Side-chain replacements in an antibody Fv directed at a DUF4178 protein

The target was a DUF4178 domain-containing protein from Pseudomonadota, possibly a single domain of it. Its site spanned beta strands and adjoining loops, where many acidic side chains lay among aromatic ones. All structures and outcomes described here were model predictions, not experimental results.

The target sequence was: MQIVLERGVDDIVFGMTEAELVTLLGEPDKVESDSEYGITRLFYYKRKLVLNIEDSNDSCLGWLEVHNHQARWLGLNPWTLAPDILLARLGHYLHDTYAVDDYGGMESYNFDRYWLELQYVLGDLSAFNFGVTYGADDRPLWPPR

The starting Fv was: VH: QVQLQQSRAELARPGASVKMSCKASGYIYPNDRMQWVKQRPGQALEWIGYIRPGYGLTKNNQKFKDKATLTADKSSSTAYMQLSSLTSDDSAVYYCARTSGRYSYWGQGTTLTVSS VL: DIVLTQSPAILSVTPGDSVSLSCRASQSVGNLLHWYQQRSHESPRLLITYATDLASGIPSRFSGNGSGTDFTLNINSVETEDFGMYFCQQFLRSPRTFGGGTKLEIK

Predicted structure:
Amino acid sequence: MQIVLERGVDDIVFGMTEAELVTLLGEPDKVESDSEYGITRLFYYKRKLVLNIEDSNDSCLGWLEVHNHQARWLGLNPWTLAPDILLARLGHYLHDTYAVDDYGGMESYNFDRYWLELQYVLGDLSAFNFGVTYGADDRPLWPPR
Amino acid sequence: QVQLQQSRAELARPGASVKMSCKASGYIYPNDRMQWVKQRPGQALEWIGYIRPGYGLTKNNQKFKDKATLTADKSSSTAYMQLSSLTSDDSAVYYCARTSGRYSYWGQGTTLTVSS
Amino acid sequence: DIVLTQSPAILSVTPGDSVSLSCRASQSVGNLLHWYQQRSHESPRLLITYATDLASGIPSRFSGNGSGTDFTLNINSVETEDFGMYFCQQFLRSPRTFGGGTKLEIK
Repeated sequence: MQIVLERGVDDIVFGMTEAELVTLLGEPDKVESDSEYGITRLFYYKRKLVLNIEDSNDSCLGWLEVHNHQARWLGLNPWTLAPDILLARLGHYLHDTYAVDDYGGMESYNFDRYWLELQYVLGDLSAFNFGVTYGADDRPLWPPR
Repeated sequence: QVQLQQSRAELARPGASVKMSCKASGYIYPNDRMQWVKQRPGQALEWIGYIRPGYGLTKNNQKFKDKATLTADKSSSTAYMQLSSLTSDDSAVYYCARTSGRYSYWGQGTTLTVSS
Repeated sequence: DIVLTQSPAILSVTPGDSVSLSCRASQSVGNLLHWYQQRSHESPRLLITYATDLASGIPSRFSGNGSGTDFTLNINSVETEDFGMYFCQQFLRSPRTFGGGTKLEIK
């Protein structure tokens, strides 16, 4: 499973519709819809992925949660790196810095300009979450497919 | 487009509690944090804390740990702040707000007046 | 806690003047700084994020500069709707503290 920032995971690409994702992946194990927030969440338990379909983005995939600790980014496994090493590599790759949200039992490290969030539980990376980035017109920069 | 609608003004007696709400409409990004801010008349803004609505995770300013309780109802897209053991120092306007990228969304404010 | 000190507390100007407002942090916040405007009886409005980045819908007469501990908000040719309060906020870490504010008032 390969994480590609600003693009997606493997053949899962930002900008895909729910129908395209179901064709690619099969039926999700669980679907949560929130009509007031305009989000439909597709849960794939064996893949350990959560996919957010966003009404504000023409009902397309705009956010991914990666809970699969076998996933790789640029040939590295983020779950095996020390937190400061992973965060430094991301900072150098993005040429940006992160903000920290501390919730006691969970810490969230956010590169908000790149729609990237790392969630740490008790010092261990739990989730690698990221979304499509936005252009100067505040529209999503959909990767080519 | 995101809109934040706060509950109406509150009048309370010293020692009481109040619970005010902040209802979000429109798209909420998964990494959004809903912050709460206090402003007494003619004074600066004070950060109370934030909640991450989808997860119910909160972080309070230590100054408000015994004063303010932040909660959320995921099914109604509503965040709440309860203020307890009210005193006249709690008389203020309270805002909920989100900042996501280059966007900032603020509620209209809820005025709390604590009067004997 | 990271303390933000704004100066001056009050700035009296005539429409058409150009002004600079200062925000100083007690420790480095990198570029993780917001500037807000608050007109009388209104909610705060984001002007600048990441110290220099103009927020959506904000006119280009507003600009920000600085990093680390020293930050400046610039208003080129103040307009009548610009009078009010200006606050900085750091968002590097909790508590996400605000500065004490600068009041921009008509001379």

Numbering runs sequentially along each chain rather than following an antibody scheme. Binder residues are marked heavy or light, and unmarked residues belong to the target. Each mutant was made from, and compared with, the running best, initially the starting Fv.

The first replacement was heavy arginine 33 to tyrosine, in CDR-H1. The arginine had rested against Asp101 and formed salt bridges with it and Asp112. This mutant was predicted to bind more loosely. The tyrosine hydrogen-bonded to Asp101 and Asn110, but neutral bonds were probably a poor substitute for a positive charge between carboxylates.

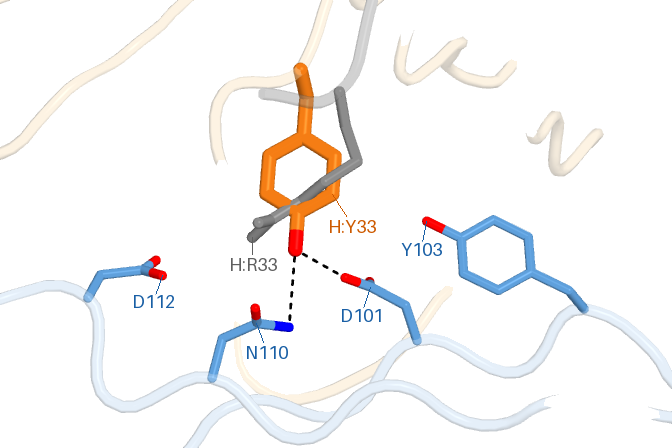
Heavy arginine 33 to tyrosine beside Asp101, Asn110 and Asp112, with the old side chain gray, the new one orange and target residues blue. These views use one predicted model apiece and draw its polar contacts as dashes; the text goes by what most predictions agree on, which may be fewer bonds.

The same salt-bridging residue was next changed from heavy arginine 33 to lysine. With this replacement, the predicted hold on the target was essentially unchanged. Lysine kept the bridge to Asp101 but not to Asp112, suggesting that the charge mattered more than arginine's broader reach.

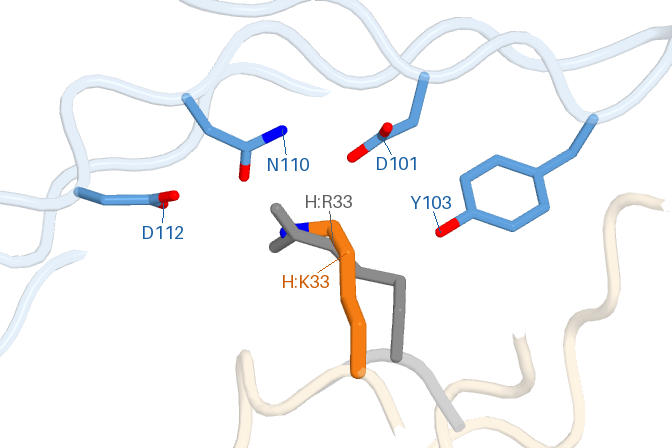
Heavy arginine 33 to lysine, with Asp101 and Asp112.

Heavy glycine 26 to phenylalanine was paired with heavy arginine 102 to asparagine. The glycine had made a backbone hydrogen bond with Glu36, while the arginine, in CDR-H3, had bonded to the Ala136 backbone and paired with Asp138. In a word, the prediction was neutral. Neither new residue kept a steady contact, so the old ones were perhaps dispensable, or offset by new hydrogen bonds from CDR-H2.

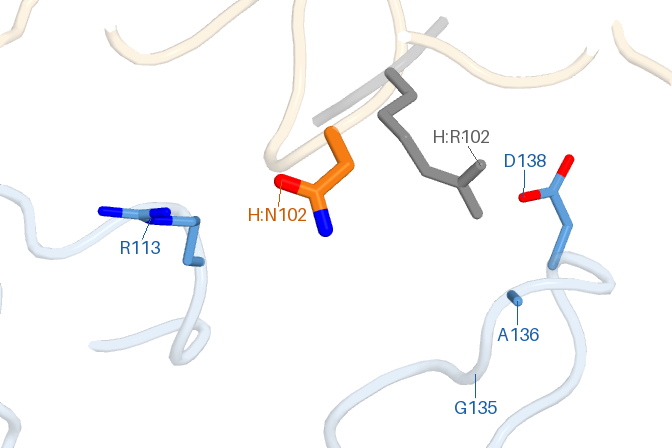
Heavy arginine 102 to asparagine, with Arg113, Ala136 and Asp138.

Another mutant combined heavy tyrosine 50 to arginine with light serine 94 to tyrosine. The CDR-H2 tyrosine had lain against Asp101 and Tyr103, hydrogen-bonding to the former, and the serine had only grazed Val100. For this pair, predicted binding was far looser. No reliable pose emerged. Loss of the heavy-chain ring or crowding by the new light-chain one could have been responsible.

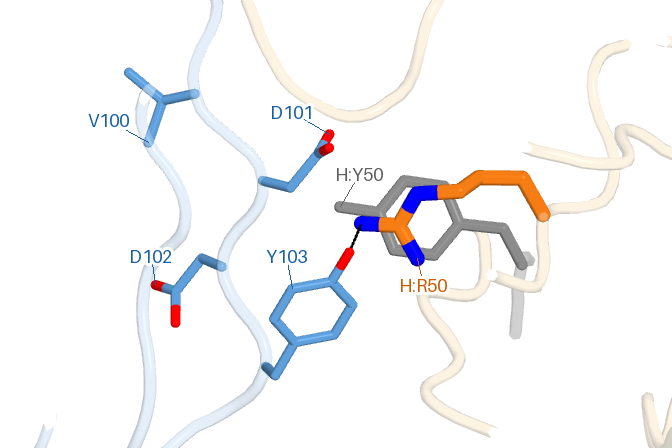
Heavy tyrosine 50 to arginine, with Asp101, Asp102 and Tyr103.

Heavy isoleucine 28 to tyrosine, at a residue that had leaned on Tyr37, was tested together with heavy arginine 33 to tyrosine, at the partner of Asp101 and Asp112. The modelled hold loosened. Both tyrosines made only glancing contact, and heavy Asn31 lost its bond to Asp112. Because the replacement at heavy 33 had been unfavorable alone, heavy Tyr28 could not be blamed separately.

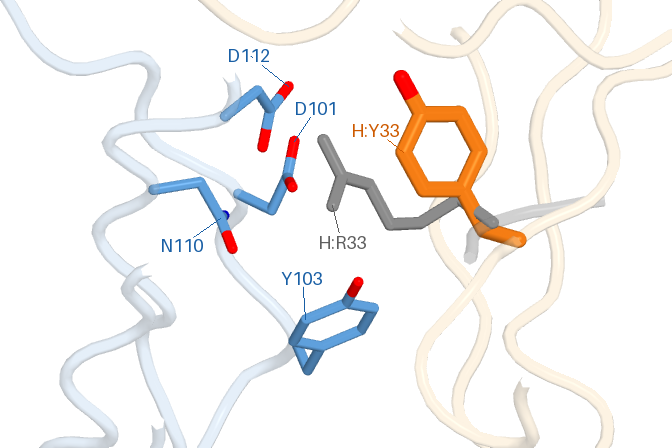
Heavy arginine 33 to tyrosine in the double mutant, with Asp101 and Asp112.

Heavy tyrosine 29 to phenylalanine accompanied heavy tyrosine 55 to tryptophan. The first had packed against Trp115 and Tyr134, and the second had hydrogen-bonded to Glu65. Put briefly, the prediction was much worse, and the binder could not be placed with confidence. Both replacements removed a hydroxyl, and tryptophan added bulk beside Glu65, but their effects could not be separated.

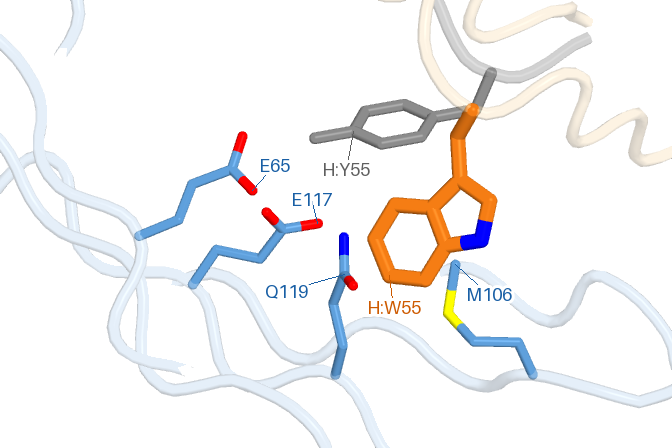
Heavy tyrosine 55 to tryptophan, laid onto the earlier design's pose, with Glu65, Met106 and Glu117.

Light phenylalanine 91 to isoleucine altered a CDR-L3 residue that had scarcely reached Ala99. This mutant was expected to bind much like the running best. Isoleucine stayed equally remote, which probably explained the tolerance.

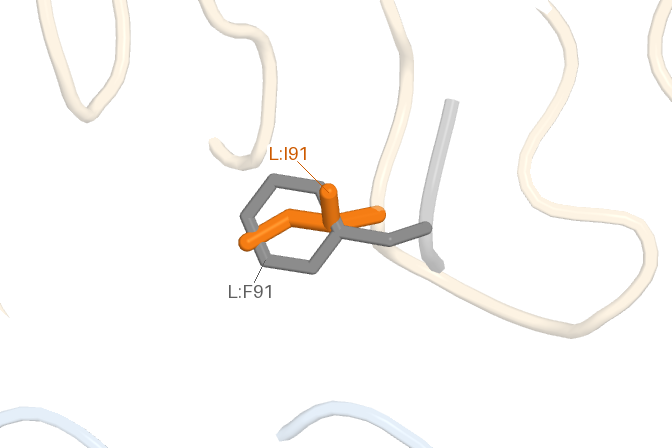
Light phenylalanine 91 to isoleucine, with no target residue close enough to be drawn.

Heavy arginine 52 to valine changed a CDR-H2 residue that had lain along Tyr103 and formed a salt bridge with Glu117. With valine, the predicted hold loosened greatly, and no dependable pose was found. A short, uncharged side chain presumably could neither reach the glutamate nor cover the ring.

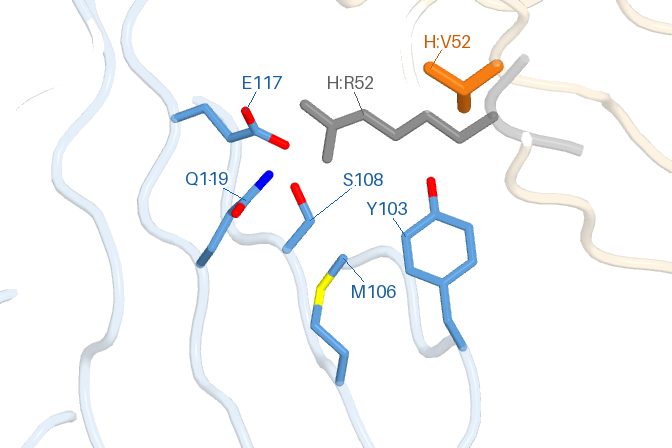
Heavy arginine 52 to valine, with Tyr103, Met106 and Glu117.

Light leucine 92 to arginine, in CDR-L3, concerned a residue that had engaged the target through a backbone hydrogen bond with Val100. The prediction, in a word, was better. Arginine kept that bond, packed against Tyr98 and hydrogen-bonded to its backbone. A long side chain ending in a donor apparently suited this exposed stretch of main chain. The mutant became the running best.

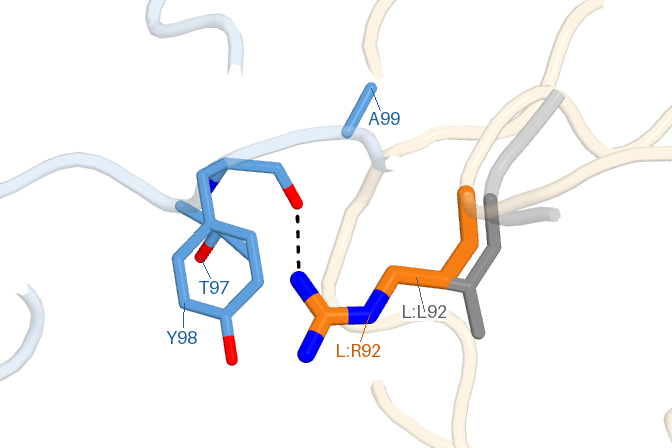
Light leucine 92 to arginine, with Thr97, Tyr98 and Ala99.

Heavy threonine 58 to serine, at the fringe of Tyr103, was combined with light arginine 92 to lysine, at the contact with Tyr98 and Val100. The pair was predicted to bind about as well as the running best. Serine remained marginal, while lysine kept the hydrogen bonds without the packing. The bond to the Tyr98 backbone therefore seemed the more useful feature. Arginine was retained.

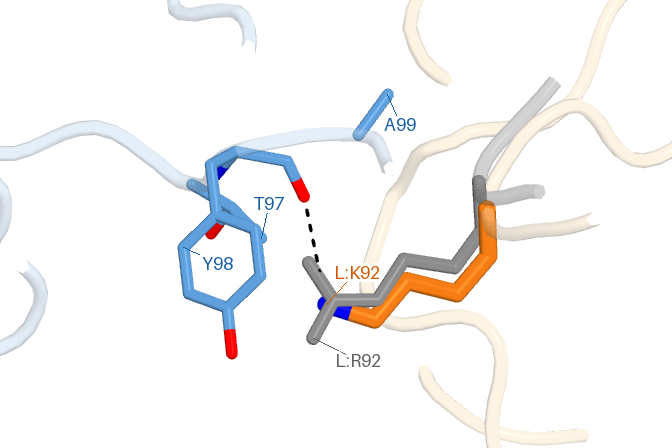
Light arginine 92 to lysine, with Thr97, Tyr98 and Ala99.

Heavy tyrosine 29 to lysine was introduced with heavy leucine 57 to glutamine. The tyrosine had rested on Trp115 and Tyr134, and the leucine on Tyr103. With these replacements, the computed hold tightened. Both new residues preserved the packing, and lysine added a salt bridge with Asp138. Its hydrocarbon stem could lie along the rings while its amine reached the acid, a plausible source of the gain, although neither replacement was tested alone. Both were carried forward.

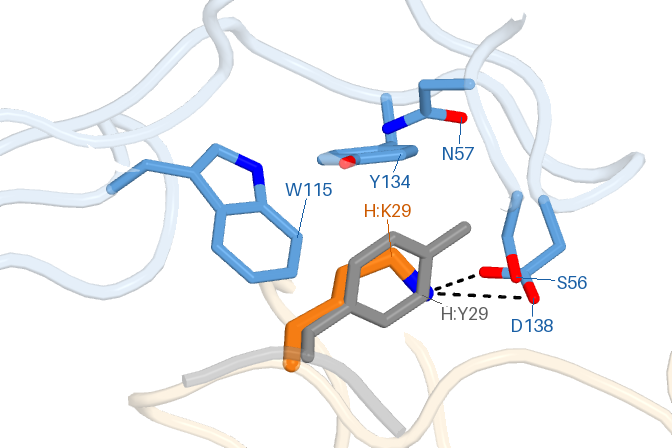
Heavy tyrosine 29 to lysine, with Trp115, Tyr134 and Asp138.

Heavy asparagine 31 to methionine was paired with light leucine 32 to asparagine. The heavy asparagine had touched Trp63 and hydrogen-bonded to Asn110 and Asp112, while the CDR-L1 leucine had packed against Thr97 and Ala99. In short, the predicted result was better. Methionine nestled among Trp63, Asn110, Asp112, Trp115 and Leu116, and the new asparagine bonded to the Tyr98 backbone. Fuller filling of a partly hydrophobic hollow may have outweighed the lost polar bonds, though the credit belonged to the pair. This mutant became the running best.

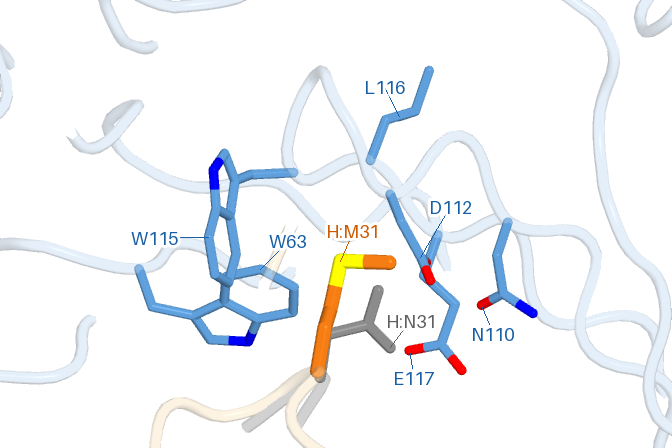
Heavy asparagine 31 to methionine, with Trp63, Asn110, Asp112, Trp115 and Leu116.

Heavy aspartate 32 to glutamate came with light asparagine 31 to serine. The aspartate had only brushed Trp115, and the asparagine had hydrogen-bonded to Asp96. For this mutant, expected binding matched the running best. Both new residues made little contact, and the pose shifted, with heavy Tyr27 leaving Ile39 and Glu54 for Asn57 and Arg139. The bond to Asp96 seemed inessential, although the shift complicated that reading.

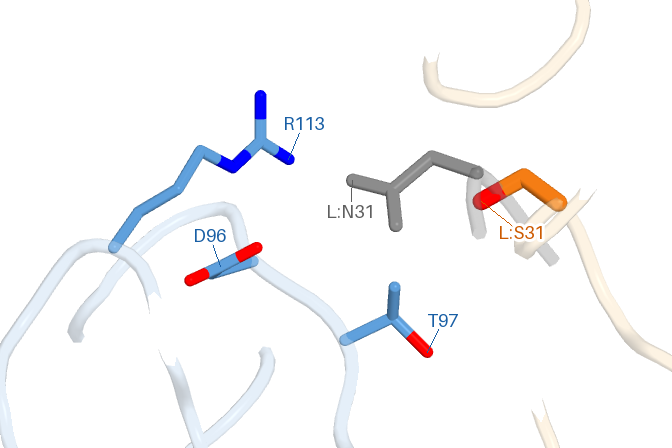
Light asparagine 31 to serine, with Asp96, Thr97 and Arg113.

Light aspartate 53 to glutamate lengthened a CDR-L2 residue that had formed a salt bridge with Arg113. With glutamate, the modelled hold stayed about the same. The bridge persisted, probably because a flexible arginine could accommodate either acid.

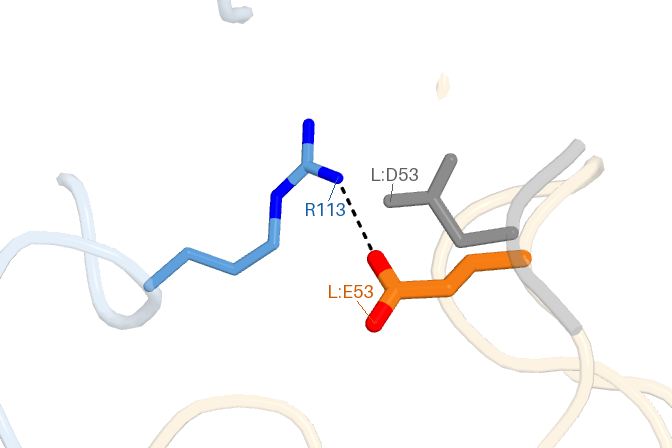
Light aspartate 53 to glutamate, with Arg113.

Heavy tyrosine 50 to asparagine affected a residue that by then both packed against and hydrogen-bonded to Asp101 and Tyr103. The one-word prediction was worse. Asparagine hardly reached either partner. The ring's size and outlying hydroxyl thus appeared important, consistent with the earlier double mutant that placed arginine here.

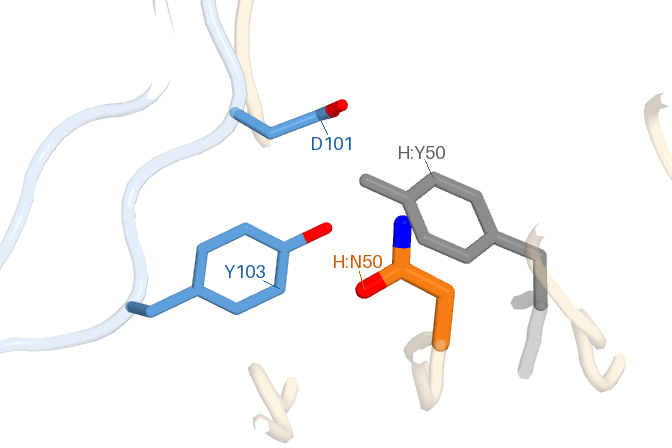
Heavy tyrosine 50 to asparagine, with Asp101 and Tyr103.

Light arginine 96 to histidine changed a CDR-L3 residue that had paired with Asp101. This mutant was predicted to bind much as the running best did. Histidine made only faint contact, but heavy Arg33 still bridged to the same aspartate and may have made the light-chain charge redundant.

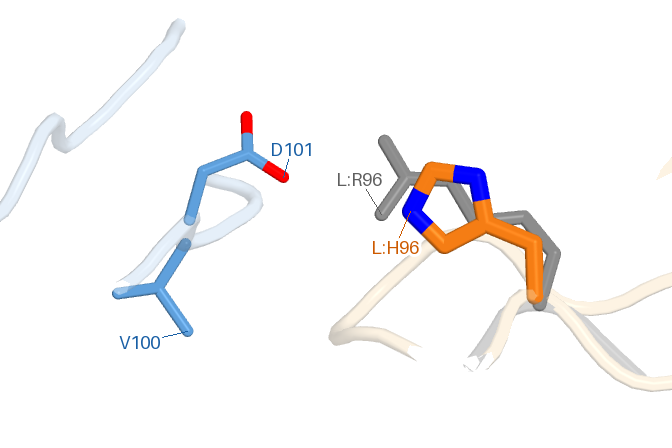
Light arginine 96 to histidine, with Val100 and Asp101.

Light asparagine 31 to aspartate was combined with light asparagine 32 to serine. These residues had hydrogen-bonded to Asp96 and the Tyr98 backbone, respectively. With both replaced, the predicted hold was about unchanged. Aspartate bonded to Thr97 and paired with Arg113 but lay close to the like-charged Asp96, while serine largely withdrew. Gains and losses may have cancelled.

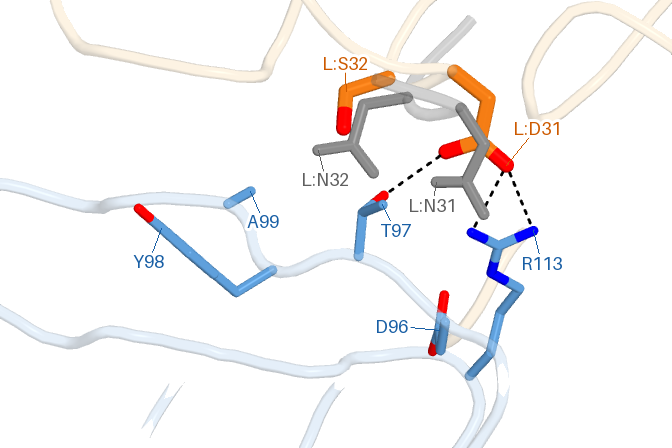
Light asparagine 31 to aspartate and light asparagine 32 to serine, with Asp96, Thr97, Tyr98 and Arg113.

The best design overall carried heavy tyrosine 29 to lysine, heavy asparagine 31 to methionine, heavy leucine 57 to glutamine, light leucine 32 to asparagine and light leucine 92 to arginine. It was predicted to bind far better than the starting Fv, with a confidently modelled interface.

Its sequence was: VH: QVQLQQSRAELARPGASVKMSCKASGYIKPMDRMQWVKQRPGQALEWIGYIRPGYGQTKNNQKFKDKATLTADKSSSTAYMQLSSLTSDDSAVYYCARTSGRYSYWGQGTTLTVSS VL: DIVLTQSPAILSVTPGDSVSLSCRASQSVGNNLHWYQQRSHESPRLLITYATDLASGIPSRFSGNGSGTDFTLNINSVETEDFGMYFCQQFRRSPRTFGGGTKLEIK

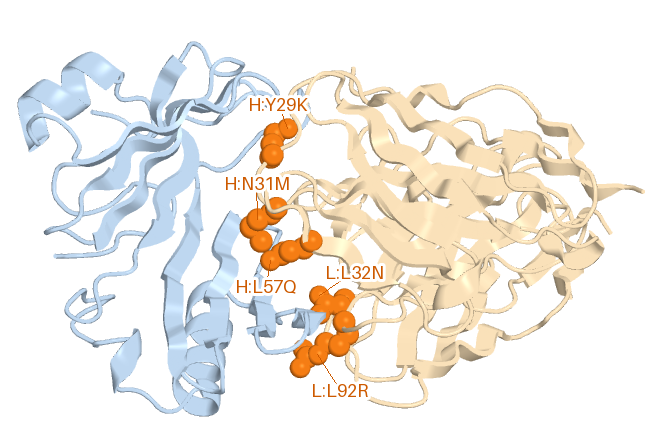
The whole final complex, with the target pale blue, the binder pale orange and side chains that differ from the start as orange spheres.

Taken together, the predictions favored positive charges directed at the target's acids and supported by close packing. The interface appeared to rest on arginine or lysine at heavy 33 facing Asp101, arginine at heavy 52 facing Glu117, and tyrosine at heavy 50 against Asp101 and Tyr103. At light 92, they favored a long, basic hydrogen-bond donor reaching the Tyr98 backbone. Lysine at heavy 29, spanning Trp115, Tyr134 and Asp138, and methionine at heavy 31, between Trp63 and Trp115, were also favored, though each only alongside a second replacement. Either acid served at light 53 opposite Arg113, and light 31, 32, 91 and 96 tolerated the changes tried.

The predictions argued against removing the charge at heavy 33 or shortening heavy 50 or 52 to a small neutral residue. They also disfavored heavy Arg50 combined with light Tyr94, and heavy Phe29 combined with heavy Trp55, so tyrosine bonded to Glu65 remained the safer choice at heavy 55.